The target is a bacterial Peptidase M15A C-terminal domain-containing protein.

Target sequence: MNKNTLIALSVVAAEAVVPLDAKEAASHFTIRELTHSATARRLGIDNTPPPQAVEAMYRLINDVLEPARIQYGSPIYVNSGYRCKALNKAVGGAERSYHLAGRAADLTTGSIEGNRRLYEILCTLPHRELILERGGIWIHVAW

Starting minibinder: MRRFKRYSEMTPEDFAELVRAIIEEVRSGRMSPRDAERAYHEMIIGGAVDAQPDYFLRALEEVLRE

Backbone model:
């Protein structure tokens, strides 16, 4: 492990302790995070997004998720983002889900109270779908 | 056992038992809270019926507060 890797790991570890500027917190949404799936891993499904979905995910991040993260001021976690066709079928997603296009994410803050506050923030941002699911357990947002 | 019940085929009782097991895995350190939340999420959108929707999130909050 080189010094740059050690520094990066220290910054990640210190994120819960050291009050760094909002820039590091604001950069926590990645294509990898939006494509992660426990079901895909369990079933051996390749959930690599095509270029058009990657472009849509960047628009989602830039226009919705990052502004919401900045306003919320604390971590926002992605439970589900892009789903390829096989994955969407496996999780029982709608046939025409925005997740298939990379335009949607299911989000949580880790608490019902935080999810409700995040929902209010998302109401002020661009969206075609915005749903506070199952009494606030997660949020579905799509552009 | 080789047969895996589809998420949509789980009874509310099946799901409640699984959720309790997941929370215990987190409590013991064998599963991260993030992995637990992702697994729960995919089961729910896959059609599992959660008769006690507050329980999972509340239990997870308690574990994290420890």
């Amino acid at each position: 492990m080189n010094k740059n890797t050690l520094i990066a790991l220290s910054v990640v570890a210190a994120e819960a302790v050291v009050p760094l500027d909002a820039k590091e917190a604001a950069s926590h949404f990645t294509i990898r995070e939006l494509t992660h799936s426990a079901t895909a891993r369990r079933l051996g499904i390749d959930n690599t997004p095509p270029p058009q979905a990657v472009e849509a995910m960047y628009r989602l991040i830039n226009d919705v998720l990052e502004p919401a993260r900045i306003q919320y001021g604390s971590p926002i976690y992605v439970n589900s983002g892009y789903r390829c066709k096989a994955l969407n079928k496996a999780v029982g997603g709608a046939e025409r889900s925005y997740h298939l296009a990379g335009r949607a994410a299911d989000l949580t803050t880790g608490s019902i109270e935080g999810n409700r506050r995040l929902y209010e923030i998302l109401c002020t941002l661009p969206h075609r779908e915005l749903i506070l699911e199952r009494g606030g357990i997660w949020i579905h947002v799509a552009w | 056992m080789r047969r895996f019940k589809r998420y949509s085929e789980m009874t509310p009782e099946d799901f409640a038992e699984l959720v309790r097991a997941i929370i215990e895995e987190v409590r013991s350190g064998r599963m991260s809270p993030r992995d637990a939340e992702r697994a729960y999420h995919e089961m729910i959108i896959g059609g599992a019926v959660d008769a006690q929707p507050d329980y999972f999130l509340r239990a997870l909050e308690e574990v994290l507060r420890e």

All structures and binding effects described here were computed, not measured.

## Mutant 1: E42Y

Tyrosine replaced E42 in the binder's second helix. The starting design had no reliable placement on the target, so the glutamate's contacts were unknown. The change brought a predicted loss, which the equally uncertain mutant structure could not explain.

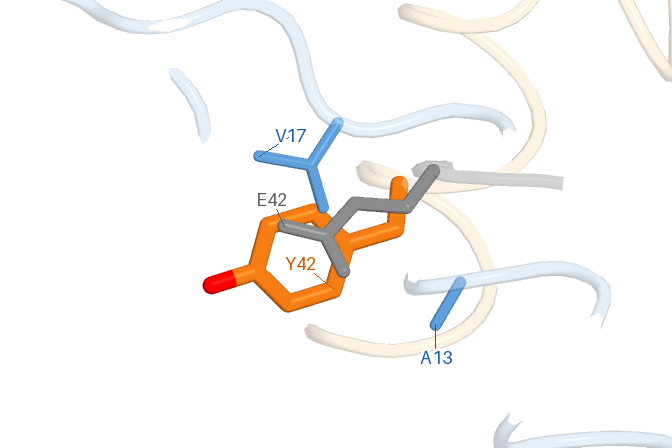
E42Y near target A13 and V17, with the old side chain gray, the new one orange and target residues blue. Here and below, any dashes link polar atoms that lie close in one sampled model; a bond that most other predictions lack is treated as absent in the text.

## Mutant 2: I45W

In the same helix, binder I45, also without known contacts, became tryptophan. This was computed to be unfavorable. No dependable binding mode emerged to suggest why.

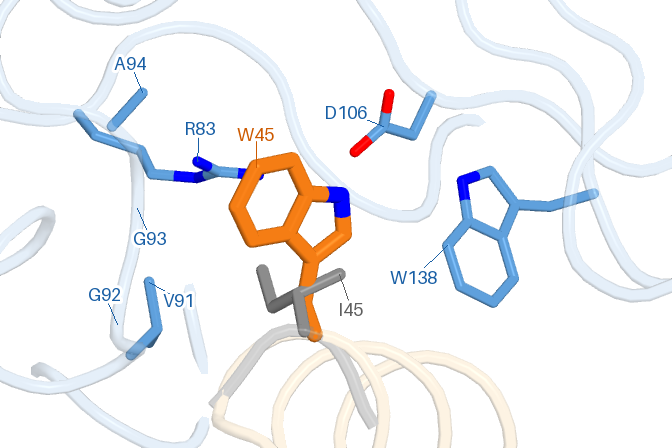
I45W among target R83, V91, D106 and W138.

## Mutant 3: Q52L

Leucine replaced Q52 in the binder's third helix, another residue with no established partners. The result was a large predicted gain, and this mutant became the working design. The binder now docked convincingly, yet L52 made no consistent target contact. Leucine favors helices and hydrophobic packing, so it may have helped organize the binder's own fold.

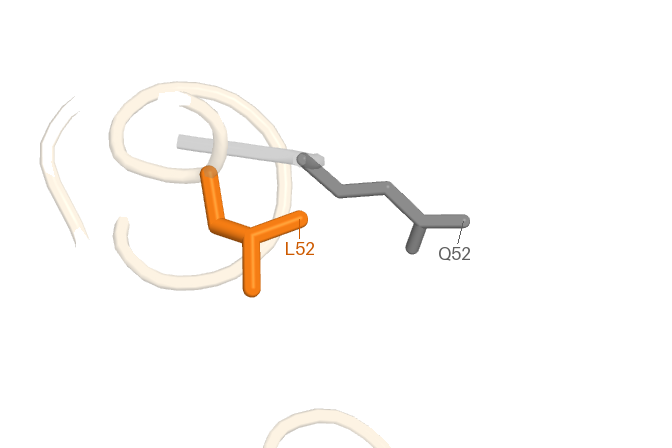
Q52L, with no target residue close enough to draw.

## Mutant 4: F4I + M31D + R34Y + H41N

Binder F4 had rested against target L43, while M31 grazed target A38 and R41. Binder R34 lay against target Y77 and hydrogen-bonded to N79 and the V78 backbone. Binder H41 nestled among target N79, D106 and W138, hydrogen-bonding to D106.

Together, the changes were computed to be strongly unfavorable, and the binder could no longer be placed reliably. Disrupted hydrogen bonds are a plausible cause, though no single change can be blamed.

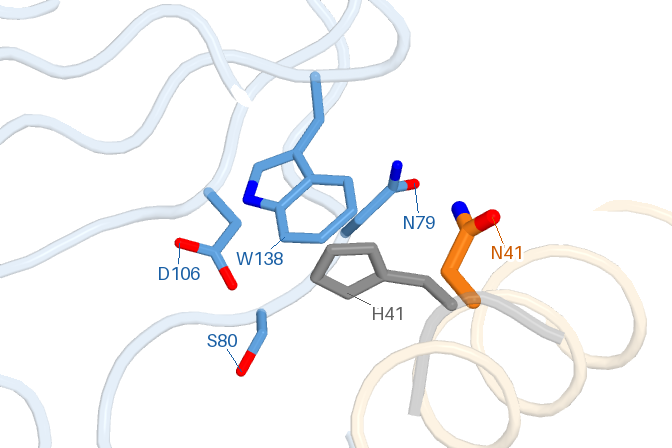
H41N beside target N79, S80, D106 and W138.

## Mutant 5: I23M

I23, in the binder's first helix, had no regular target partner. Swapping it for methionine left predicted binding essentially unchanged, and the working design kept isoleucine. M23 also stayed out of the interface. A salt bridge between binder E25 and target R41 disappeared, suggesting that this pairing was dispensable.

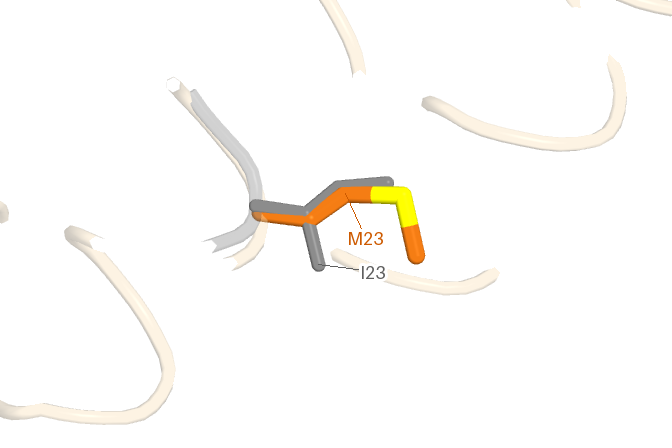
I23M, with no target residue within drawing range.

## Mutant 6: I45H

Histidine replaced binder I45, which had leaned on target V91 and used its backbone to hydrogen-bond with target R134. A predicted loss followed. H45 still touched V91 and added a hydrogen bond to its backbone, but the R134 bond and binder E25's salt bridge were gone. The new bond may not have repaid the cost of putting a polar ring against a hydrophobic neighbor.

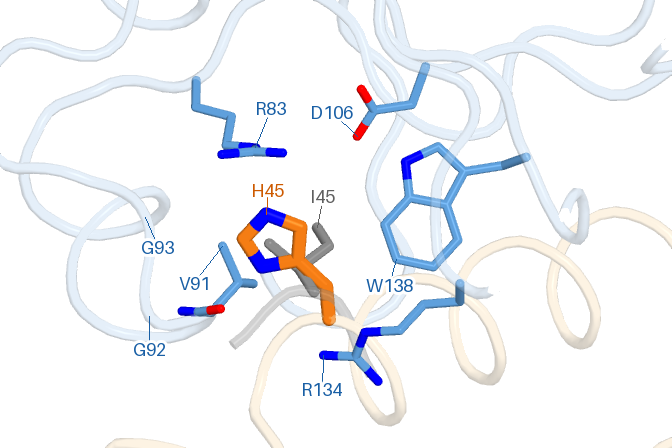
I45H with target V91, R134, W138 and nearby residues.

## Mutant 7: R38Y

R38, in the binder's second helix, lay against target H36 and N79. Changing it to tyrosine produced a large predicted loss and left the docking uncertain. A rigid ring probably could not follow this polar surface as flexible arginine did.

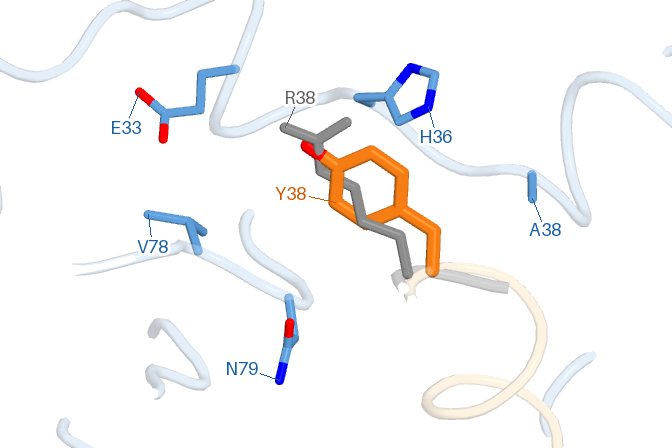
R38Y near target E33, H36, A38, V78 and N79.

## Mutant 8: S28R

Arginine replaced S28, a residue in the binder's first helix with no persistent target contact. The change was computed to be highly unfavorable, with no trustworthy complex. The contacts do not explain this, although a long, charged side chain might have disturbed the end of the helix.

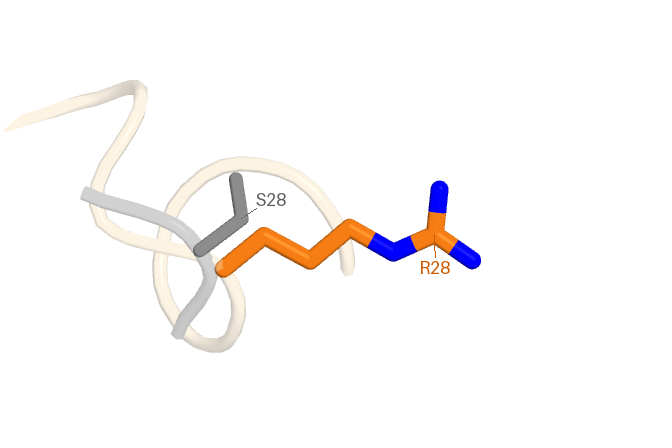
S28R, with no target residue near enough to show.

## Mutant 9: H41V

Binder H41 alone became valine, removing the ring that touched target N79, D106 and W138. The predicted loss was large, and the binder's position became unclear. Valine's side chain can neither match histidine's reach nor hydrogen-bond to D106, so both shape and polarity probably mattered here.

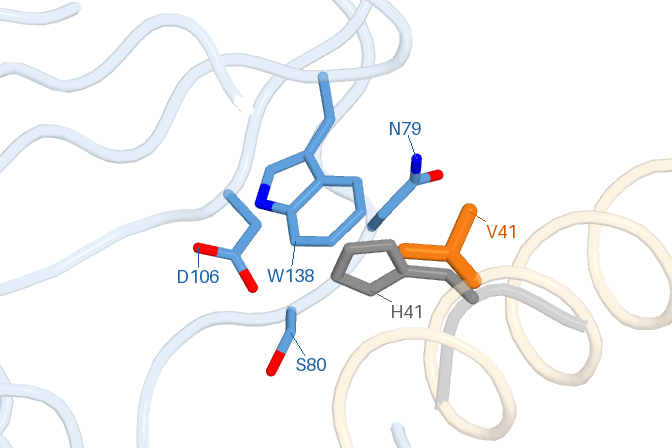
H41V alongside target N79, S80, D106 and W138.

## Mutant 10: H41S + E42T + I45R + G46D

These changes all fell in the binder's second helix. H41 had bonded to target D106, and E42 to target S37 and T39. Binder E42 and I45 both touched target V91, whose backbone hydrogen-bonded to that of binder G46.

The combination was computed to be very unfavorable and gave no credible docking. It probably dismantled several neighboring interactions at once, but the individual effects cannot be separated.

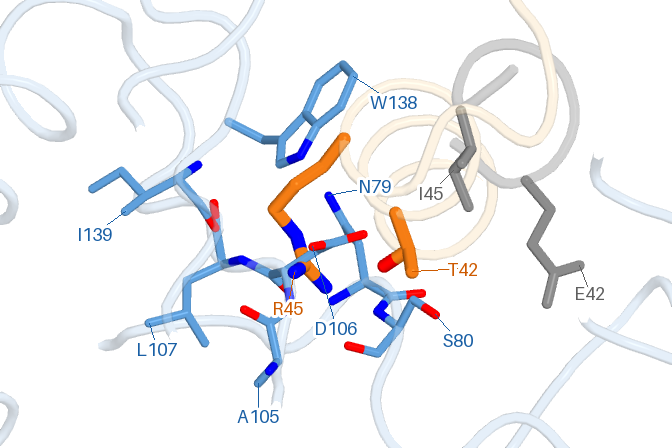
E42T and I45R, shown with target N79, S80, D106 and W138.

## Mutant 11: Y7W + R34H + R38K + A39M

Binder loop residue Y7 had hydrogen-bonded to target T39 and R42, touched V91 and made a backbone bond with A90. Binder R34 and R38 together covered target H36 and Y77 through N79, while binder A39 brushed target A38.

Replacing all four caused a large predicted loss, with no well-defined complex. Tryptophan lacks tyrosine's hydroxyl, and lysine lacks arginine's broad tip, so even these similar residues may have been poor substitutes. None was tested alone.

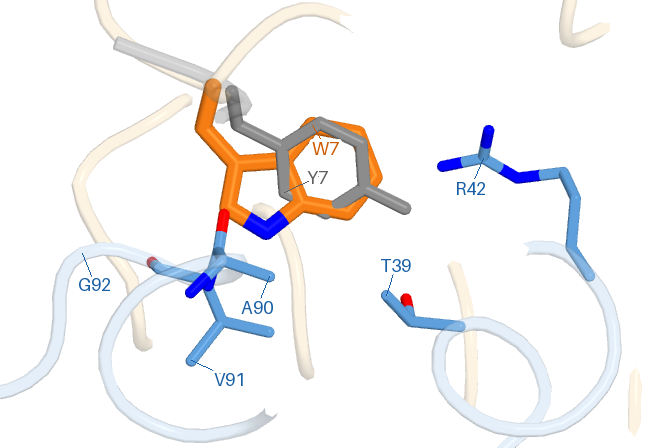
Y7W near target T39, R42, A90, V91 and G92.

## Mutant 12: D14E + R30E + Y40R + V49S

None of these binder residues had consistently touched the target: D14 and Y40 sat in helices, R30 and V49 in loops. The set was computed to be favorable and joined Q52L in the working design.

Binder E30 now just reached target R41, and S49 skimmed target R134, while binder E14 and R40 remained outside the interface. The binder gave up E25's salt bridge, E42's packing against target S37 and I44's backbone bond to target R134. Reversing a positive charge near target R41 may have helped, but the credit belongs to the whole set.

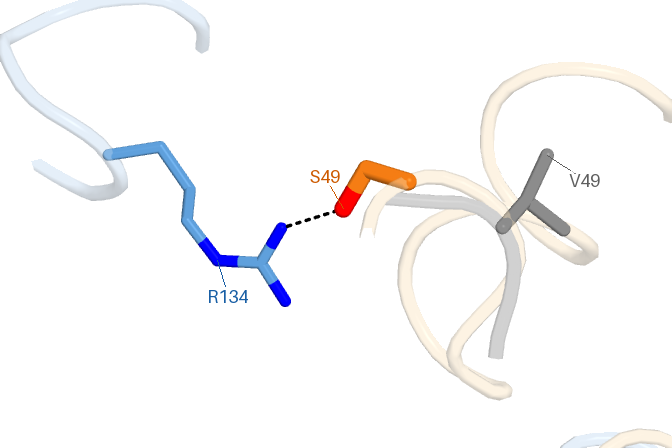
V49S next to target R134.

## Mutant 13: F4A + L18Q + R38I + E42Q

In the updated working design, binder F4 contacted target L43, I45 and A90, and binder L18 rested on target R42. Binder R38 still met target H36 and N79, and E42 still bonded to target S37 and T39.

These changes led to a large predicted loss and an unresolved binding mode. Reduced hydrophobic contact and the removal of two interface charges could each have contributed.

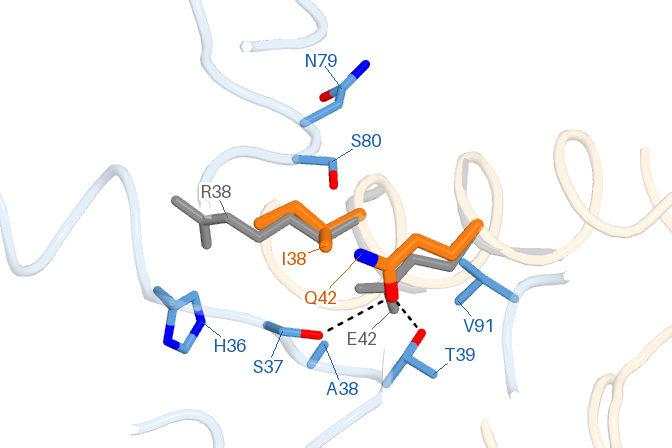
E42Q and R38I among target H36, S37, T39, N79 and V91.

## Mutant 14: L18K

Lysine replaced L18, which had pressed against target R42 from the binder's first helix. This was computed to be strongly unfavorable. K18 made no lasting target contact, and binder Y7 lost its hydrogen bond to R42. Leucine can lie along arginine's hydrocarbon stem, whereas lysine probably repelled its positive tip.

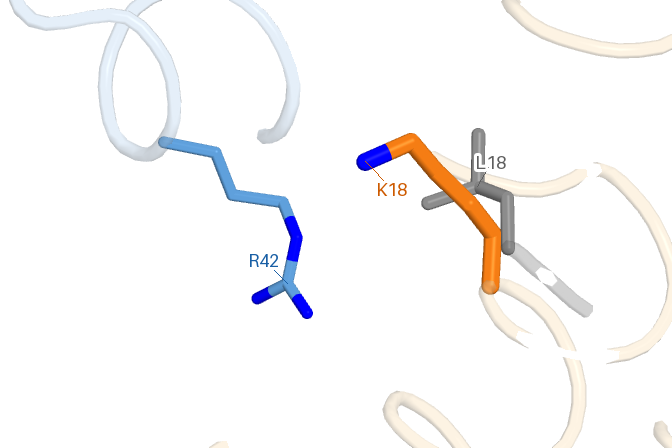
L18K beside target R42.

## Mutant 15: E42Y

E42Y returned in a binder whose glutamate had defined contacts: it touched target V91 and hydrogen-bonded to target S37 and T39, including the T39 backbone. The predicted loss was large, and the docking was no longer dependable. A compact carboxylate can accept several hydrogen bonds at once, an arrangement that bulky tyrosine probably could not reproduce.

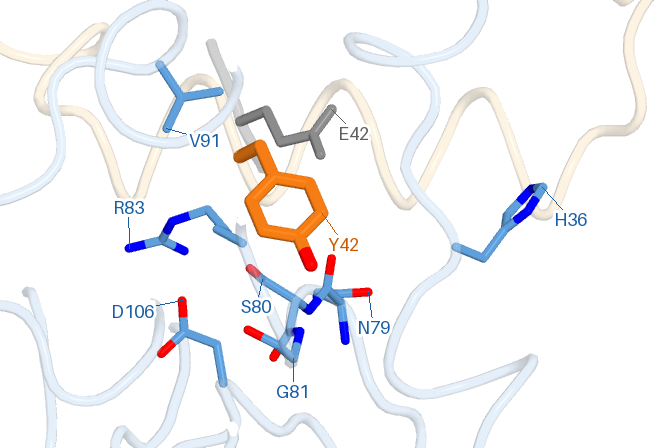
E42Y overlaid on the working design's pose, with target H36, N79, R83, V91 and D106.

## Mutant 16: P53L

Leucine replaced P53, which sat in the binder's third helix without a regular target contact. The change gave a predicted gain and was kept. L53 did not engage the target either, but binder E25 regained its salt bridge to target R41, and E42 again fitted against target S37. Binder R6 lost contact with target K89 and A90, separating two positive charges. Removing proline may have adjusted the helix and indirectly improved the fit.

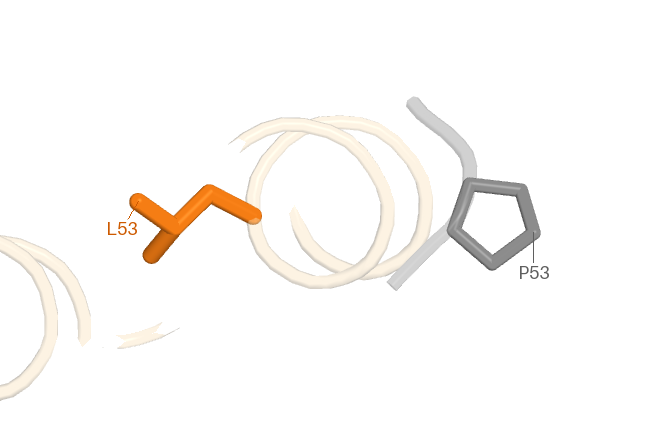
P53L, with no target residue close enough to appear.

## What this target wants from a binder

The best design was mutant 16, carrying D14E + R30E + Y40R + V49S + Q52L + P53L. It had a confidently modelled interface and a large predicted gain over the start.

Final sequence: MRRFKRYSEMTPEEFAELVRAIIEEVRSGEMSPRDAERARHEMIIGGASDALLDYFLRALEEVLRE

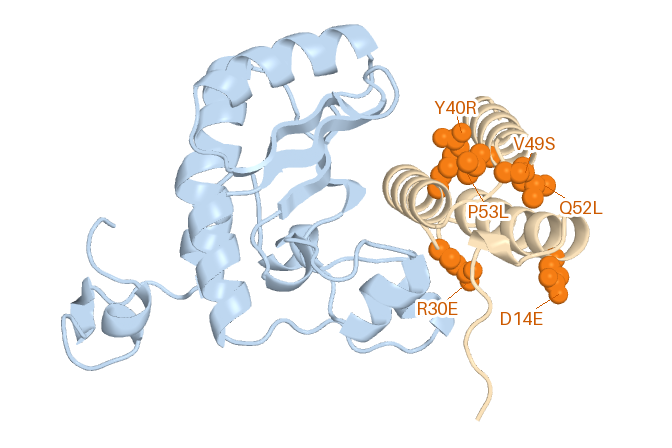
The final complex, with the target pale blue, the binder pale orange and side chains that differ from the start as orange spheres.

The predictions favor an interface carried by the binder's second helix. Single changes support flexible arginine at 38 against target H36 and N79, histidine at 41 bonding to target D106 beside W138, glutamate at 42 bonding to target S37 and T39, and hydrophobic isoleucine at 45 against target V91 and W138. On the first helix, they favor nonpolar leucine at 18 against target R42.

Other preferences rest only on modelled contacts or grouped changes. These include aromatic F4 on target L43 and I45, Y7 bonding to target T39 and R42, R34 along target Y77 and N79, D35 bonding to target H36, I44 on target W138, and small G46 meeting the backbone of target V91.

The predictions argue against positive charge at binder position 18, tyrosine at 38 or 42, valine at 41, histidine or tryptophan at 45, and arginine at 28. They favor preserving the central contacts while refining the edges and the supporting fold, where leucines at 52 and 53 each improved computed binding without steadily touching the target.